The target is riboflavin kinase from Rikenellaceae.

Target sequence: MVVEGTVTEGRRLGRELGFPTANIPVPDDFPAEDGVYEAWAETDDGARYRAMSNLGRNPSVGTTERRLETHLFGFDGTLYGRVLRVELGCRIRGERVFASLGELRAQIERDKRTILNLR

Starting binder: SIELVYAFYFLRRMSDESVDLADRLIEAVRAADPGVTSVTVTDKDGKVHTARVSRSGDTAYVVIYVKGWRVSLYLKDGGWIVDNIEEVDEAEER

Every structure and binding outcome here is computed rather than measured.

The first mutant swaps binder Phe8 to Met and Asp23 to Pro. Phe8, in helix 1, rests on target His71, Ile108 and Glu109, while Asp23, in helix 2, hydrogen-bonds to the target backbone at Leu101 and Gly102. With these swaps, predicted binding suffers badly. No reliable pose emerges, so there are no new contacts to read. Proline cannot make those bonds and may distort the helix.

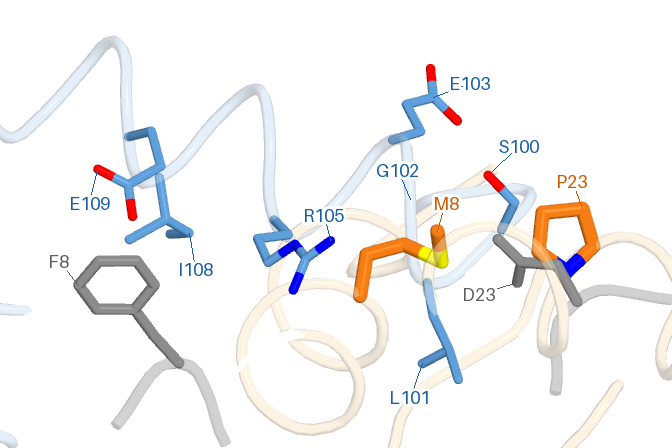
Phe8 to Met and Asp23 to Pro, overlaid on the earlier pose, with old side chains gray, new ones orange, and target residues including Leu101, Gly102 and Ile108 blue. Only one of the repeated predictions is pictured each time, with dashes for its possible hydrogen bonds; the text follows the consensus of the predictions, so the two can differ.

Next come Val5 to Ile and Asp23 to Ala. Val5, in helix 1, touches target Met52, Glu69 and His71; Asp23 lies against target Ser100 and Leu101. This form is predicted to grip far less tightly than the incumbent, still the starting design. Again its placement is uncertain. Losing the aspartate's hydrogen bonds is a plausible cause, though isoleucine may contribute.

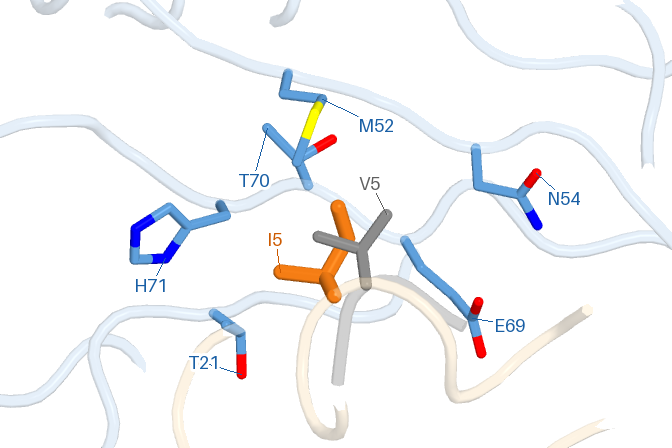
Val5 to Ile, with target Met52, Glu69 and His71.

Ser1 to Ile changes a terminus that only grazes the target, and Asp83 to Tyr replaces a strand 5 residue whose backbone bonds to target Arg11. Computed against the incumbent, the outcome is negative for binding. Neither newcomer makes much contact, and target Arg11 loses both that bond and its salt bridge with binder Glu3, which may explain the drop.

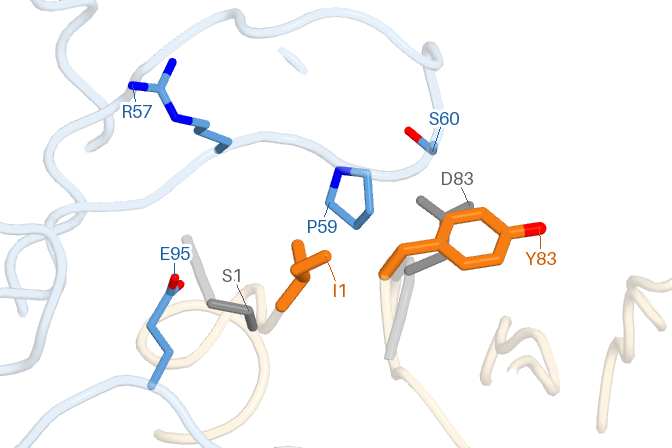
Ser1 to Ile and Asp83 to Tyr near target Arg57, Pro59 and Glu95, with the old binder overlaid on the new pose.

Another mutant pairs Tyr9 to Val with Glu86 to Phe. Tyr9, in helix 1, covers target Pro20 and His71; Glu86, in strand 5, brushes target Leu13. This variant is expected to bind less strongly. Val9 keeps the same partners and Phe86 reaches target Leu17, but binder Tyr6 leaves target Phe19. Valine perhaps fills the space less well than a ring.

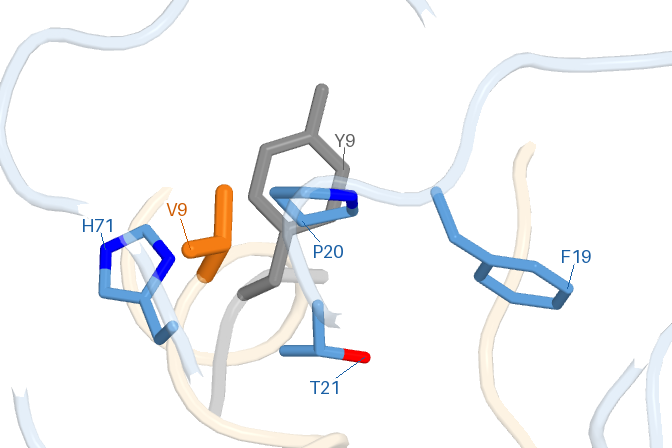
Tyr9 to Val, with target Phe19, Pro20 and His71.

Now take Tyr6 to Asn and Ile26 to Asn. Tyr6, in helix 1, lies against target Arg11, Phe19 and Thr21, and Ile26, in helix 2, against target Leu101. The predicted consequence is that binding worsens. Asn6 keeps only the backbone bond to target Glu69, and Asn26 makes no lasting contact. Lost nonpolar packing is the likely cost, though this pair cannot tell us where it matters.

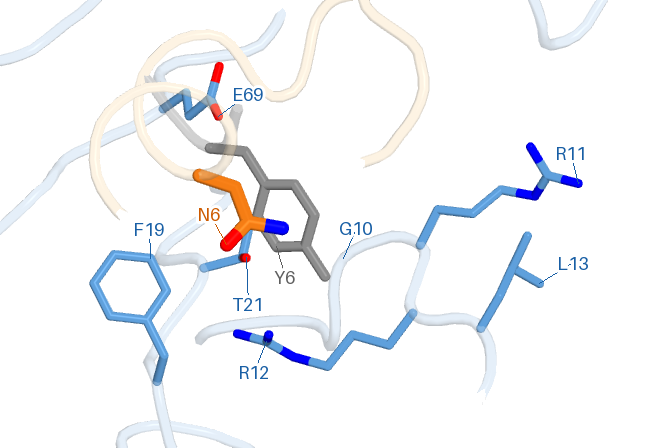
Tyr6 to Asn, with target Arg11, Phe19, Thr21 and Glu69.

Glu3 to His alters a loop residue salt-bridged to target Arg11, while Asp23 to Glu lengthens the side chain bonded to target Leu101 and Gly102. For this pair, modelled binding suffers severely, and no dependable pose remains. Every mutant so far that changes Asp23 has lost its pose, suggesting that its reach matters as well as its charge, although it never changes alone.

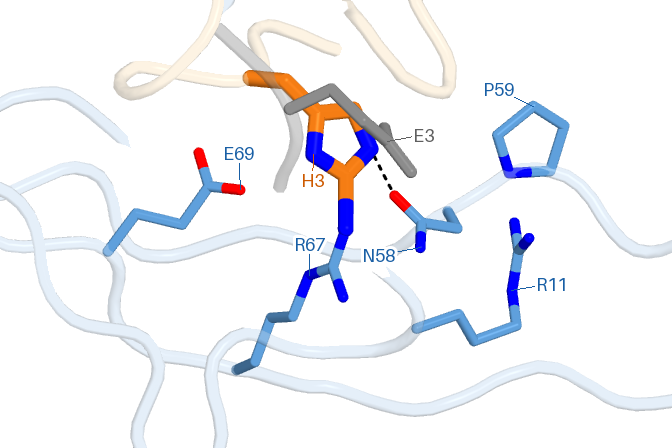
Glu3 to His, with target Arg11, Pro59 and Arg67.

Ile2 to His changes a loop residue resting on target Asn58, and Tyr6 to Thr removes the ring from target Arg11, Phe19 and Thr21. This form is predicted to grip about as tightly, and the incumbent stays. His2 hardly engages, but Thr6 hydrogen-bonds to target Glu69 and binder Tyr9 picks up target Phe19. The ring at position 6 thus seems dispensable, casting suspicion on Ile26 to Asn in the earlier pair.

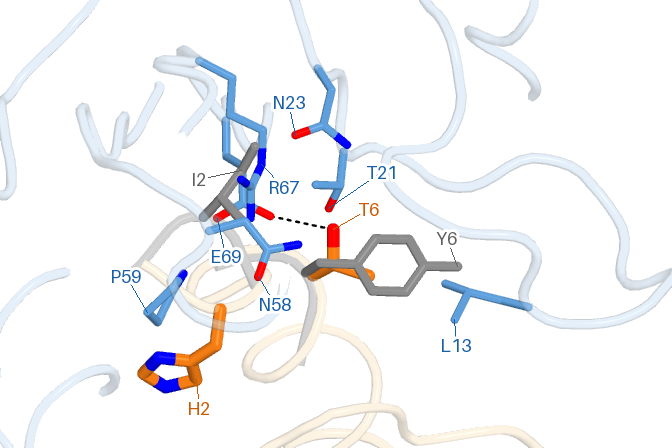
Tyr6 to Thr and Ile2 to His, with target Thr21, Asn58 and Glu69.

Glu3 to Gly removes the salt bridge to target Arg11, and Asn84 to Asp changes a strand 5 residue leaning on target Arg12. Against the incumbent, the computed outcome is essentially flat, and neither swap is kept. Both new residues are largely disengaged, while binder Leu4 gains target Asn54. Apparently the salt bridge is not essential.

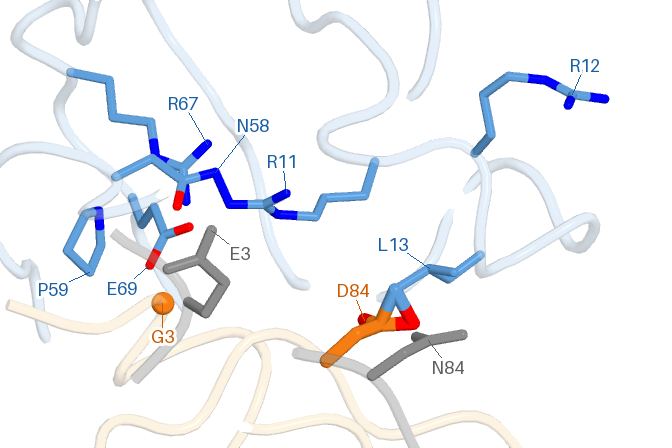
Glu3 to Gly and Asn84 to Asp, with target Arg11, Arg12 and Pro59.

Back in helix 1, the swaps are Val5 to Leu and Phe8 to Trp. Between them, the old residues touch target Met52, Glu69, His71, Ile108 and Glu109. This variant is expected to bind far more strongly and becomes the incumbent. Leu5 extends to target Ser53, Asn54, Thr70 and Ile108. Trp8 adds target Met52, Arg105 and Lys112 and hydrogen-bonds to target Glu109, which loses its salt bridge with binder Arg12. The larger side chains probably fill the space between the target's strands and helix better, though their shares cannot be separated.

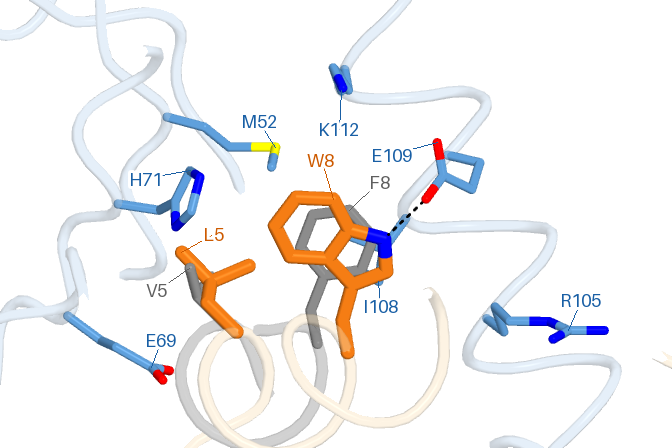
Val5 to Leu and Phe8 to Trp, with target Met52, His71, Ile108 and Glu109.

On this background, Ser1 to Tyr enlarges the loosely engaged terminus, and Asp23 to Ala removes the carboxylate bonded to target Leu101 and Gly102. The modelled consequence is weaker binding. Tyr1 makes backbone bonds to target Asn54 and Glu95 and rests on target Pro59, but Ala23 holds nothing steadily. Aspartate likely caps the start of the target helix, and the terminal contacts seem not to compensate for its loss.

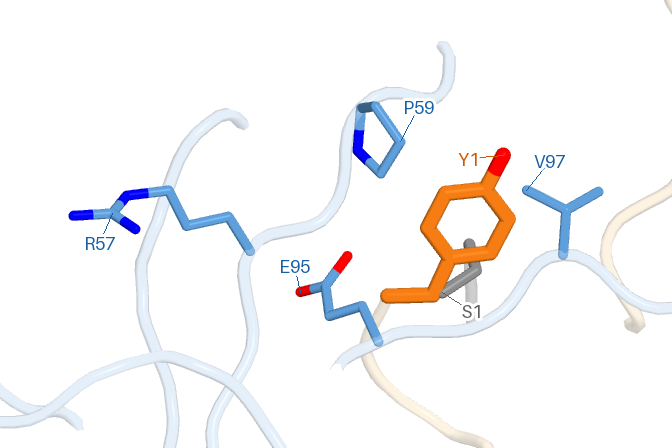
Ser1 to Tyr near target Pro59 and Glu95, with the old binder overlaid on the new pose.

Binder Arg12 to Ser comes with Trp80 to Leu. The arginine, in helix 1, now only skims target Arg105 and Glu109; Trp80, in strand 5, lies on target Phe98, Ser100, Leu101 and Leu104. With these swaps, predicted binding improves, and both carry forward. Leu80 makes a main-chain hydrogen bond with the backbone of target Phe98 and nestles against target Ala99 to Leu101, while binder Leu73 also reaches target Leu101. The smaller side chain may let the backbones approach, though shedding a positive charge near target Arg105 could help too.

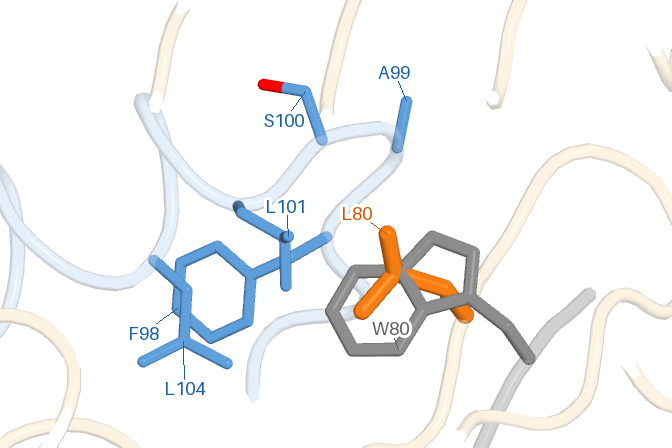
Trp80 to Leu, with target Phe98, Ala99 and Leu101.

Glu3 to Gly returns, alongside Phe10 to Ala. Glu3 now touches target Arg11 and salt-bridges target Arg67; Phe10, in helix 1, meets target Leu17. This form is predicted to grip more tightly and takes over as incumbent. Gly3 makes little contact, Ala10 sits on target Leu13, and binder Ser1 gains a backbone bond to target Asn58. Other contacts disappear, so the interface does not clearly explain the gain.

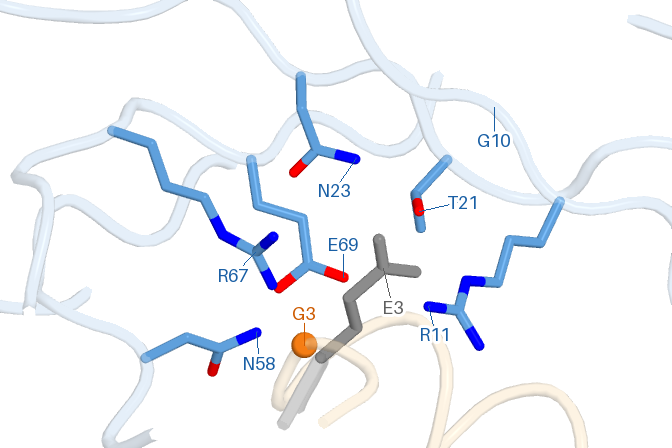
Glu3 to Gly, with target Arg11, Arg67 and Glu69.

Leu11 to Lys and Asp16 to Arg both concern target Arg105: Leu11, in helix 1, lies against it and target Leu101, while Asp16, in helix 2, salt-bridges it. Computed against the incumbent, the outcome is strongly negative for binding. Lys11 touches target Leu101 and Leu104 but lets go of the arginine, and the salt bridge is gone. Added positive charges here probably replace attraction with repulsion.

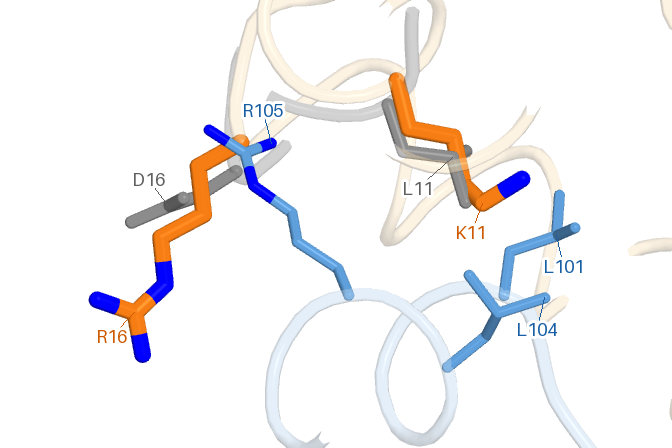
Leu11 to Lys and Asp16 to Arg, with target Leu101, Leu104 and Arg105.

The next mutant combines Leu5 to Val with Ala7 to Gly. Leu5 spans target Met52 to Asn54, Glu69 and Ile108; Ala7 touches target Leu104. This variant is expected to bind far less strongly. The pose shifts, Val5 loses target Met52, Ser53 and Ile108, and Gly7 has no stable partner. Valine seems too short, and glycine may also loosen helix 1.

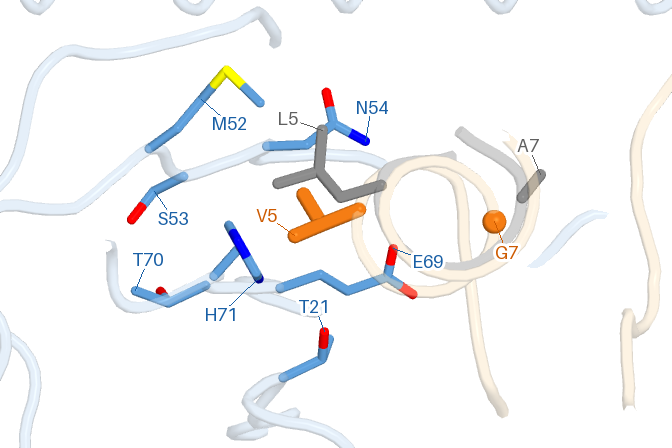
Leu5 to Val and Ala7 to Gly, with target Met52, Asn54 and Glu69.

In strand 5, Ile81 to Tyr changes a residue resting on target Pro59, and Ile85 to Leu one that just reaches target Leu13. The predicted consequence is that binding roughly holds, leaving the incumbent in place. Tyr81 only grazes target Val97, and Leu85 stays marginal, so this edge probably contributes little.

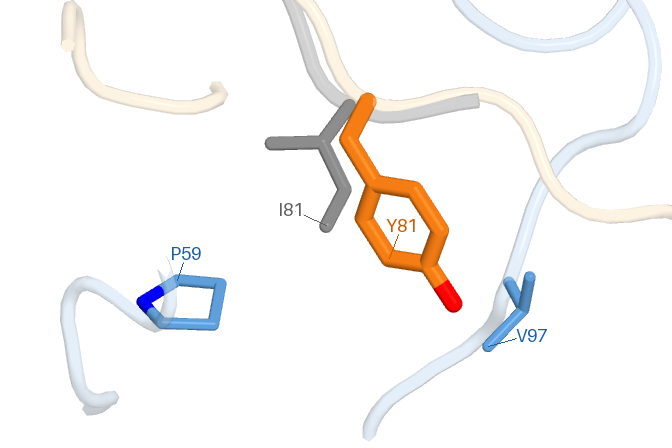
Ile81 to Tyr, with target Pro59 and Val97.

Gly3 to Gln adds a side chain where the loop skims target Arg67 and Glu69, and Leu80 to Met changes the residue lying along target Phe98 to Leu101. With this pair, modelled binding suffers. Met80 keeps the backbone bond and Gln3 scarcely engages, but binder Leu5 loses target Ile108 and binder Tyr6 loses target Pro20. The cost may lie in how helix 1 is seated.

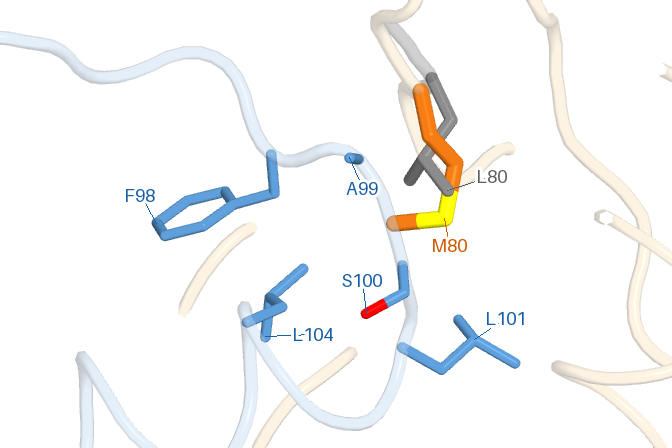
Leu80 to Met, with target Phe98, Ala99 and Leu101.

The best design overall carries Glu3 to Gly, Val5 to Leu, Phe8 to Trp, Phe10 to Ala, Arg12 to Ser and Trp80 to Leu. It is predicted to bind far better than the start, with a confidently modelled interface.

Final binder: SIGLLYAWYALSRMSDESVDLADRLIEAVRAADPGVTSVTVTDKDGKVHTARVSRSGDTAYVVIYVKGWRVSLYLKDGGLIVDNIEEVDEAEER

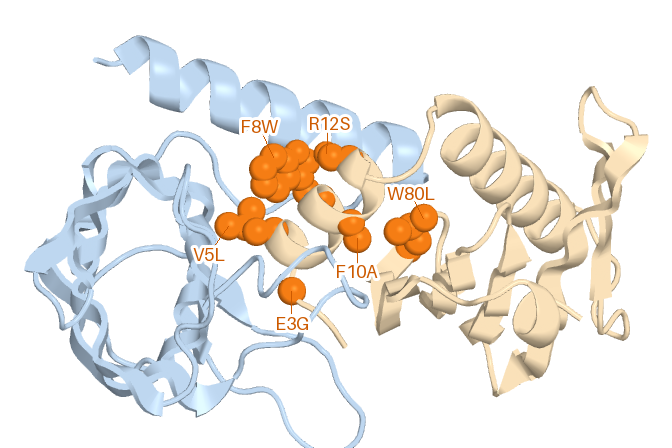
The final complex, with the target pale blue, the binder pale orange and side chains that differ from the start as orange spheres.

The predictions favor a binder whose helix 1 fills the space between the target's strands and helix. Leu5 and Trp8 together suit the surface around target Met52, His71 and Ile108, with the indole bonding to target Glu109. Binder Leu4, Ala7 and Leu11 supply nonpolar packing along the target helix, Tyr9 covers target Pro20, and the backbone of binder residues 4 to 6 holds target Glu69.

In helix 2, they favor Asp23 against the backbone of target Leu101 and Gly102, an acid at position 16 facing target Arg105, and a hydrophobe at 26. Leucine is the preferred residue at binder position 80, and small residues suit 3, 10 and 12, though all these preferences come from paired swaps. The predictions argue against replacing binder Asp23, shortening the side chains at 5 and 7, and bringing positive charge near target Arg105.